# Minibinder substitutions against a hydrolase

The target is a hydrolase, or possibly one domain of it. Its binding site is mostly helical, with hydrophobic side chains lying among charged ones.

Target sequence: MATLRAPRPERATSMPERIYLAGPMSPASFGLSEAPSDWDWNHPAFNRLAAQYRAQGYEVVNPAELDAEAGDVGDLEWHEYLRRDIKVLADCTRIVMLPGWHNSKGARLEHYIASELGFEVDYL

Starting binder sequence: NFEEAARELREVGERYPVLAEDAAFALEIGEELARTLRSTGRNYTDQQIANIIYFMIELWLERYAEMQ

Predicted complex (target, then binder):
Amino acid sequence: MATLRAPRPERATSMPERIYLAGPMSPASFGLSEAPSDWDWNHPAFNRLAAQYRAQGYEVVNPAELDAEAGDVGDLEWHEYLRRDIKVLADCTRIVMLPGWHNSKGARLEHYIASELGFEVDYL
Amino acid sequence: NFEEAARELREVGERYPVLAEDAAFALEIGEELARTLRSTGRNYTDQQIANIIYFMIELWLERYAEMQ
Repeated sequence: MATLRAPRPERATSMPERIYLAGPMSPASFGLSEAPSDWDWNHPAFNRLAAQYRAQGYEVVNPAELDAEAGDVGDLEWHEYLRRDIKVLADCTRIVMLPGWHNSKGARLEHYIASELGFEVDYL
Repeated sequence: NFEEAARELREVGERYPVLAEDAAFALEIGEELARTLRSTGRNYTDQQIANIIYFMIELWLERYAEMQ
């Protein structure tokens, strides 16, 4: 009997598919040196995608919703965002990279983690 | 493996105190990844966790270089 490594998990029809959304949020990730007073942290793009995937039956971890629930959008240190998010990322099976993710160190890290662990990776 | 990566990160923090907090954070993240993956029954290797920890350190070194 041969034992195979599973470089990617199978699509789990018997297990929940949970998607993590990753991408740029900060003004710096968009090439801005200062936050405009009405900066939205790219939340509308995240929230729109979350709704689209949920309508298709996926469970979605949307960092924009996590930030809004915390009430401190943009106030936390980068490490604190990752500490919160790493647990939910590790529980997912798919990561979706929003446009511009290469410009975000957080999204680049989440992309690396997901890739190392054999997640399905979608690029928008 | 993870045990080797942990020893190396502790040595980095001792040699370069400015990175000690970053090294401890990378270990914390590696431990949390391993814990979560075990709880979900997913396979992983110590080397995968070590690679992620090393990537975090490289990313922070890149950040410090940009700040110079």

The site spans target residues E77 to C92 and K105 to F119, which the binder meets mainly through its second and third helices. The binder has 68 residues, so higher numbers always belong to the target, and lower ones to the binder unless stated otherwise.

All structures and binding outcomes here are computed rather than measured. Each mutant is built on and compared with the current lead, initially the starting binder.

## 1. F25->N + M56->W

Versus the current lead, F25->N + M56->W is predicted to bind far worse. In helix 2, F25 rests against target H79, L82 and R83, whereas N25 finds no lasting partner. In helix 3, position 56 trades target L109 for W78 and L82. Disturbing both helices may be costly, but this mutant cannot separate the effects. Neither substitution is kept.

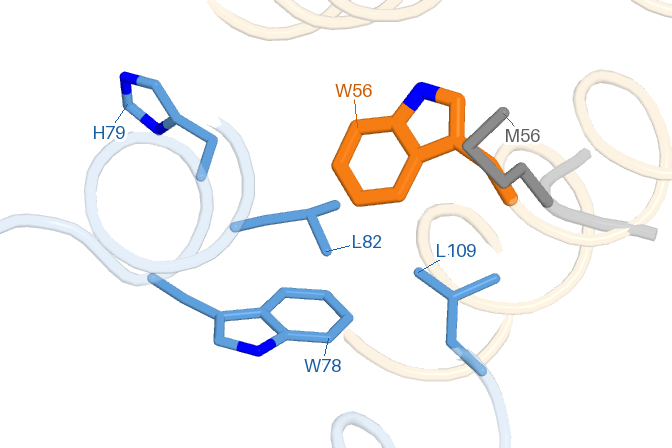
M56->W near target W78, H79, L82 and L109, with the old side chain gray, the new one orange and target residues blue. Throughout, dashed lines are the polar contacts of just the one model drawn; the text follows the consensus of the predictions, so the two can differ.

## 2. M56->W

For M56->W alone, the computed verdict is detrimental. The indole meets target W78 instead of L109, while binder F25 loses target L82 and R83. In this background, the rigid ring may unsettle packing that flexible methionine allows. The starting binder remains the lead.

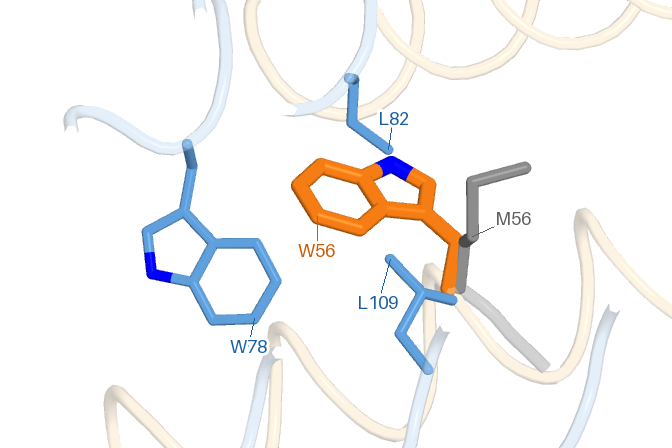
M56->W with target W78, L82 and L109.

## 3. T40->L

Predicted binding after T40->L is improved. Near the end of helix 2, threonine touches target D91, while leucine covers A90 as well. Binder R42 also gains a hydrogen bond to the A90 backbone. The larger nonpolar side chain probably seats this end of the helix better, and the mutant becomes the current lead.

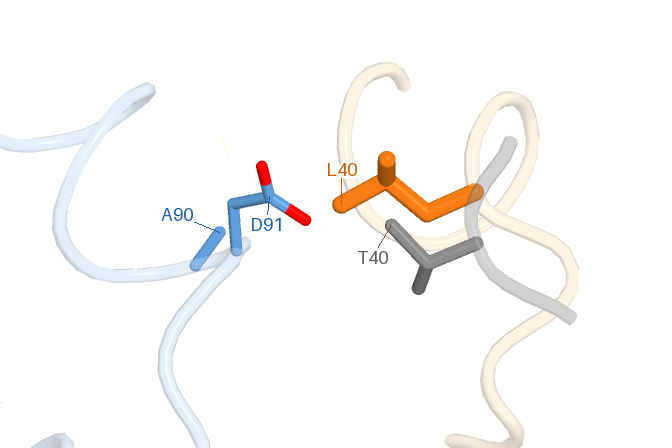
T40->L beside target A90 and D91.

## 4. F25->N

With F25->N installed, the design is expected to be an equivalent binder. Asparagine gives up the ring's contacts with target L82 and R83 but stays against H79 and hydrogen-bonds to it. That polar interaction may offset the lost packing. The lead keeps F25.

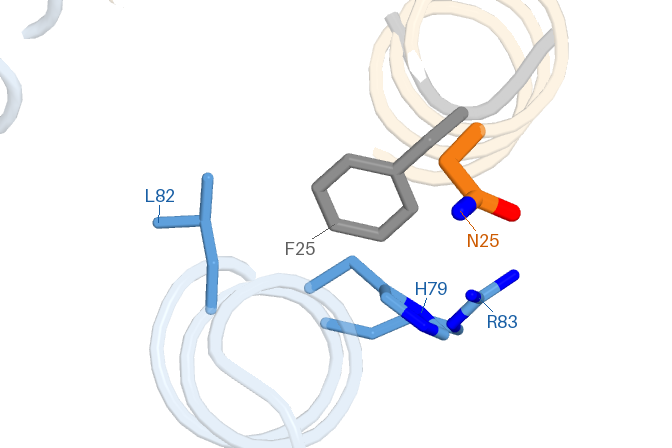
F25->N with target H79, L82 and R83.

## 5. E28->D

Where E28->D is made, modelled affinity is preserved. The shorter acid in helix 2 no longer lies against target R83 but retains the salt bridge, suggesting that the extra reach matters little. The lead is unchanged.

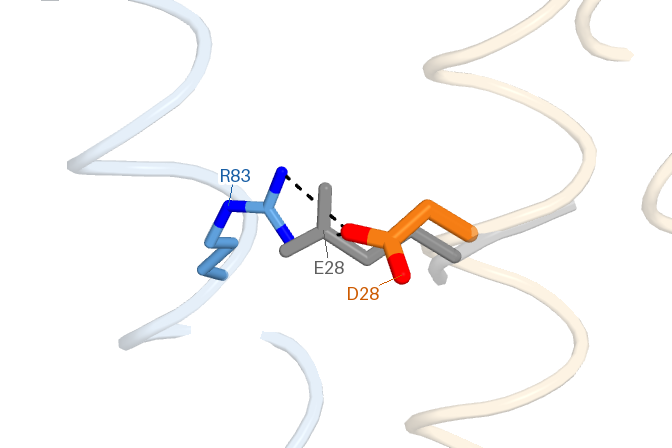
E28->D beside target R83.

## 6. I29->T + L37->D

The I29->T + L37->D mutant is predicted to be far less able to bind. I29 covers target L82, R83 and I86, while threonine reaches only I86. Aspartate at 37 loses leucine's contact with target L117. Both put polar groups on the hydrophobic face of helix 2, a likely cause, though their shares are unknown. Both are dropped.

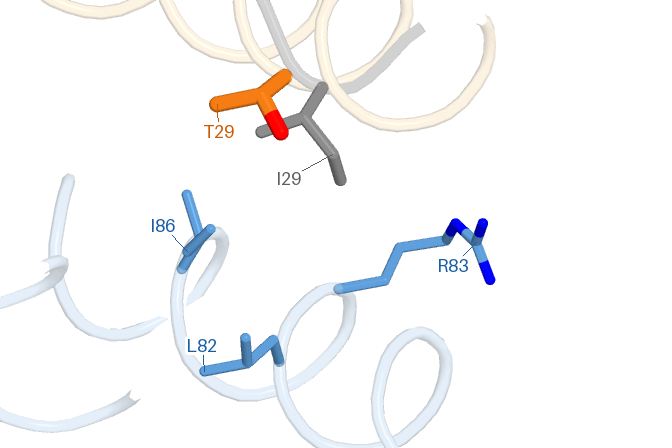
I29->T with target L82, R83 and I86.

## 7. W60->L

Versus the current lead, W60->L is predicted to bind better. W60 in helix 3 leans on target W78, while leucine has no persistent target contact in this model. The gain may be indirect: with the bulky ring gone, binder D22 meets target W78 and hydrogen-bonds to H79, and binder N51 touches target E116. L60 joins L40 in the lead.

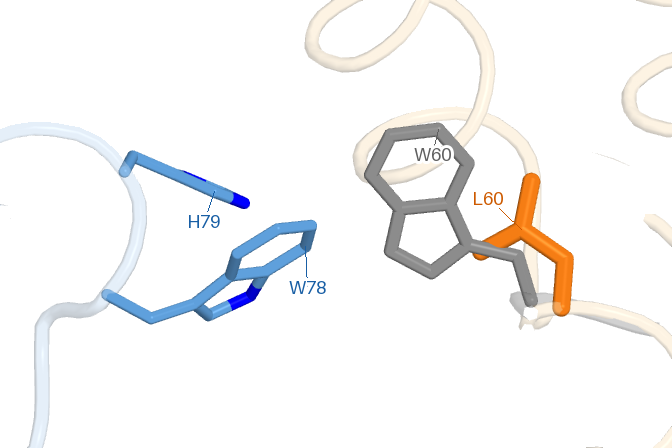
W60->L near target W78 and H79.

## 8. R42->F

The computed verdict on R42->F is detrimental. From the loop between helices 2 and 3, arginine hydrogen-bonds to the target backbone at A90 and C92. Phenylalanine cannot donate such bonds and instead lies against target R8 and P9, apparently a poor exchange. R42 stays.

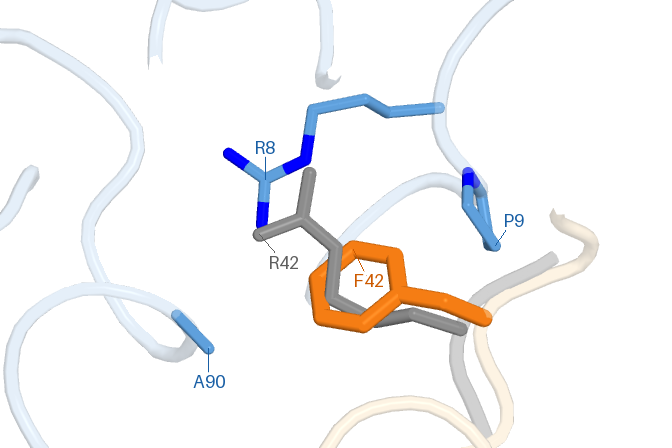
R42->F with target R8, P9 and A90, the old binder overlaid on the new pose.

## 9. F55->S

Predicted binding after F55->S is greatly reduced. The ring in helix 3 spans target R108, L109 and Y112, whereas serine reaches only Y112. Binder N51 and I52 also lose their packing against Y112, so the ring probably supports a wider patch. F55 is retained.

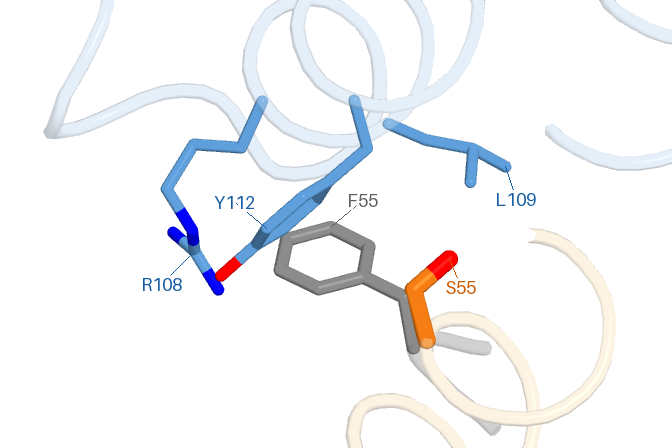
F55->S with target R108, L109 and Y112.

## 10. L33->A

With L33->A installed, the design is expected to be a far inferior binder. Leucine in helix 2 presses against target I86, which alanine only grazes, and binder I29 loses I86 too. A methyl group seems too small to fill this hydrophobic space. The lead keeps L33.

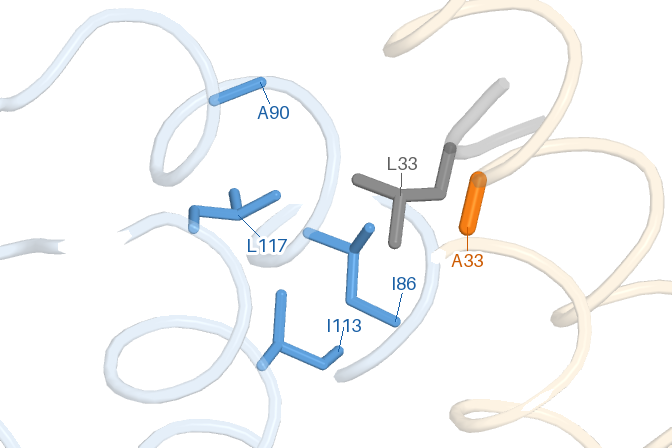
L33->A with target I86, A90, I113 and L117.

## 11. F25->N + R63->K

Where F25->N + R63->K is made, modelled affinity climbs. N25 gives up target L82 but stays against H79 and R83 and hydrogen-bonds to both. In helix 3, R63 only brushes target W78 and K105, while K63 forms a salt bridge with E77. These polar contacts plausibly suit this charged end of the site. F25->N was neutral in an earlier lead, but R63->K is not tested alone, so the credit belongs to the pair. Both are carried forward.

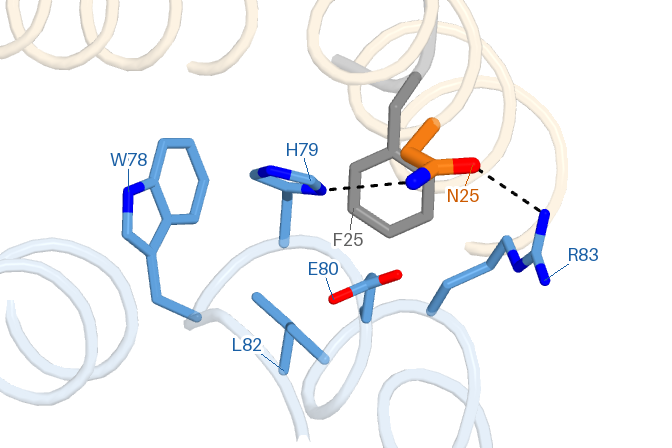
F25->N with target W78, H79, E80, L82 and R83.

## 12. A20->S + K63->E

The computed verdict on A20->S + K63->E is inconsequential. Position 20 stays off the target with either side chain. E63 replaces the salt bridge to target E77 with a like-charge approach, but hydrogen-bonds to W78. Either that bond compensates or the bridge contributes little. The lead stands.

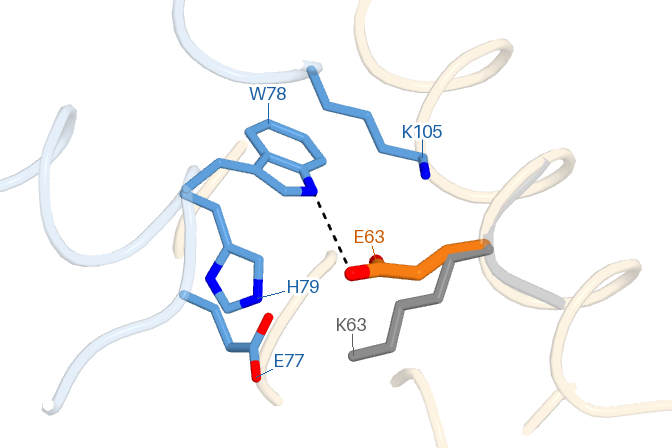
K63->E with target E77, W78, H79 and K105.

## 13. D22->E

Predicted binding after D22->E is essentially unchanged. Early in helix 2, either acid touches target H79 and sits near the like-charged E77. Glutamate loses the hydrogen bond to H79, perhaps balanced by binder A26 and I29 reaching target W78. D22 remains.

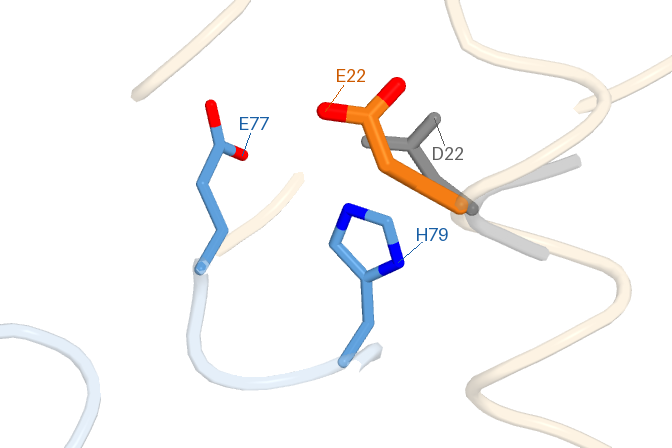
D22->E beside target E77 and H79.

## 14. A24->S + N51->D

The A24->S + N51->D mutant is predicted to be about as able to bind as the lead. Neither residue at 24 engages the target. In helix 3, D51 loses asparagine's contact with target Y112 and approaches the like-charged E116. The contacts do not explain why this is tolerated. Neither substitution is adopted.

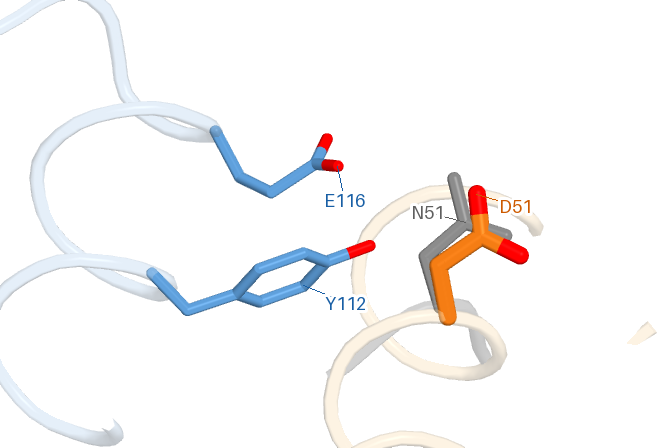
N51->D beside target Y112 and E116.

## 15. T36->D + M56->W

Versus the current lead, T36->D + M56->W is predicted to bind about equally well. Position 36 exchanges packing against target K87 and A90 for a salt bridge to K87. W56 leaves target W78, keeps L109 and adds L82 and I86. Unlike in mutants 1 and 2, the ring seems to be accommodated, whether through D36 or the changed background. The lead is unchanged.

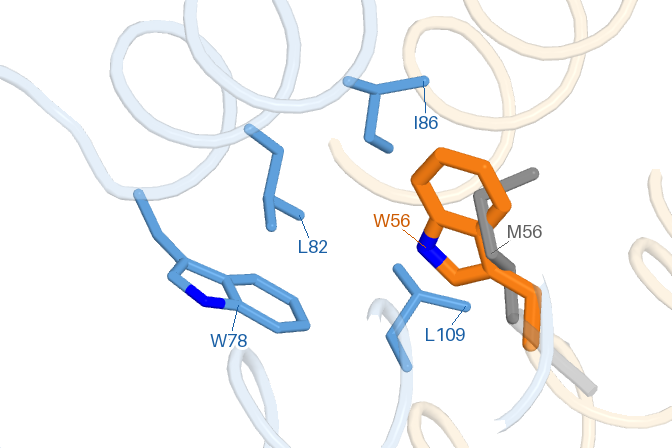
M56->W with target W78, L82, I86 and L109.

## 16. L33->F + L60->H

With L33->F + L60->H installed, the design is expected to be a much poorer binder. F33 extends beyond target I86 to A90, I113 and L117. L60 touches target W78 in this lead, and histidine keeps that contact and adds a hydrogen bond. The added contacts do not explain the loss, though crowding at 33 or burial of a polar ring at 60 might. Both are discarded.

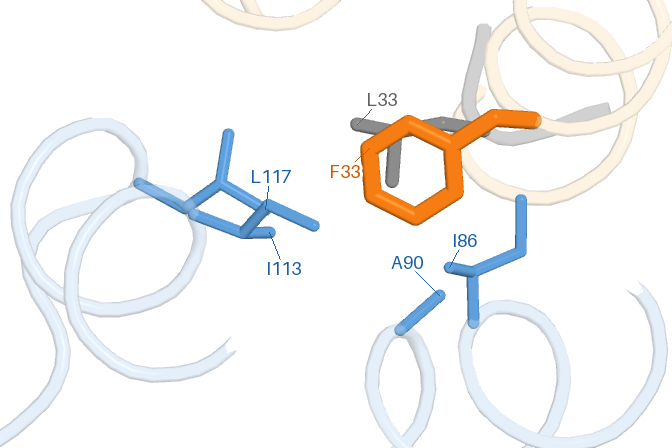
L33->F with target I86, A90, I113 and L117.

## 17. R42->K + L59->A

Where R42->K + L59->A is made, modelled affinity slips. Lysine preserves the hydrogen bonds to the target backbone at A90 and C92. In helix 3, A59 keeps target W78 but loses K105 and L109. Lost packing seems the likelier cause, although neither substitution is isolated. Neither is kept.

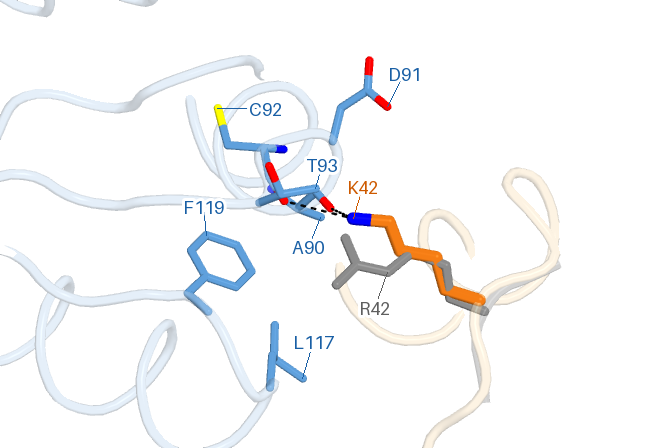
R42->K with target A90, D91, C92, T93, L117 and F119.

## 18. I29->A

The I29->A mutant is predicted to be less able to bind. Alanine retains target L82 and R83 but loses H79 and I86, and binder N25 loses its hydrogen bond to H79. Isoleucine's bulk probably helps span this surface, consistent with mutant 6. I29 stays.

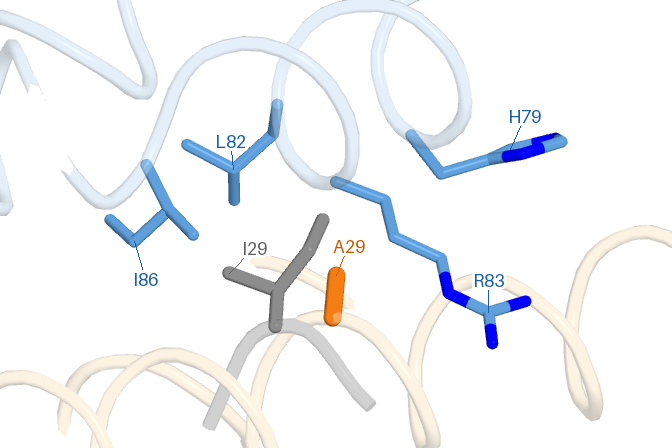
I29->A with target H79, L82, R83 and I86.

## The overall design and the target's preferences

The best design is mutant 11, which carries F25->N + T40->L + W60->L + R63->K. It is predicted to bind far better than the start, and its interface is modelled with confidence.

Final binder sequence: NFEEAARELREVGERYPVLAEDAANALEIGEELARTLRSLGRNYTDQQIANIIYFMIELLLEKYAEMQ

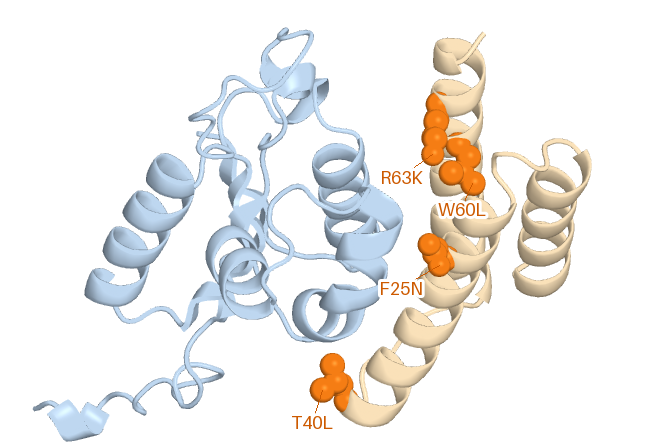
The whole final complex, with the target pale blue, the binder pale orange and side chains that differ from the start as orange spheres.

The predictions favor a hydrophobic face shared by two helices. On helix 2, I29 and L33 supply aliphatic bulk around target L82 and I86, and leucine beats threonine at 40, near D91. On helix 3, aromatic F55 covers target R108, L109 and Y112, probably helped by L59, while leucine beats tryptophan at 60, beside W78.

Around that face, they favor a hydrogen-bond donor at 42 for the target backbone, and N25 together with K63 near target E77, H79 and R83. Acid length at 22 and 28 matters little, and a positive charge at 63 appears dispensable.

They disfavor shrinking 29, 33 or 55, placing phenylalanine at 42, making 29 and 37 polar together, and combining F33 with H60. Tryptophan at 56 is at best tolerated, so methionine is the safer choice.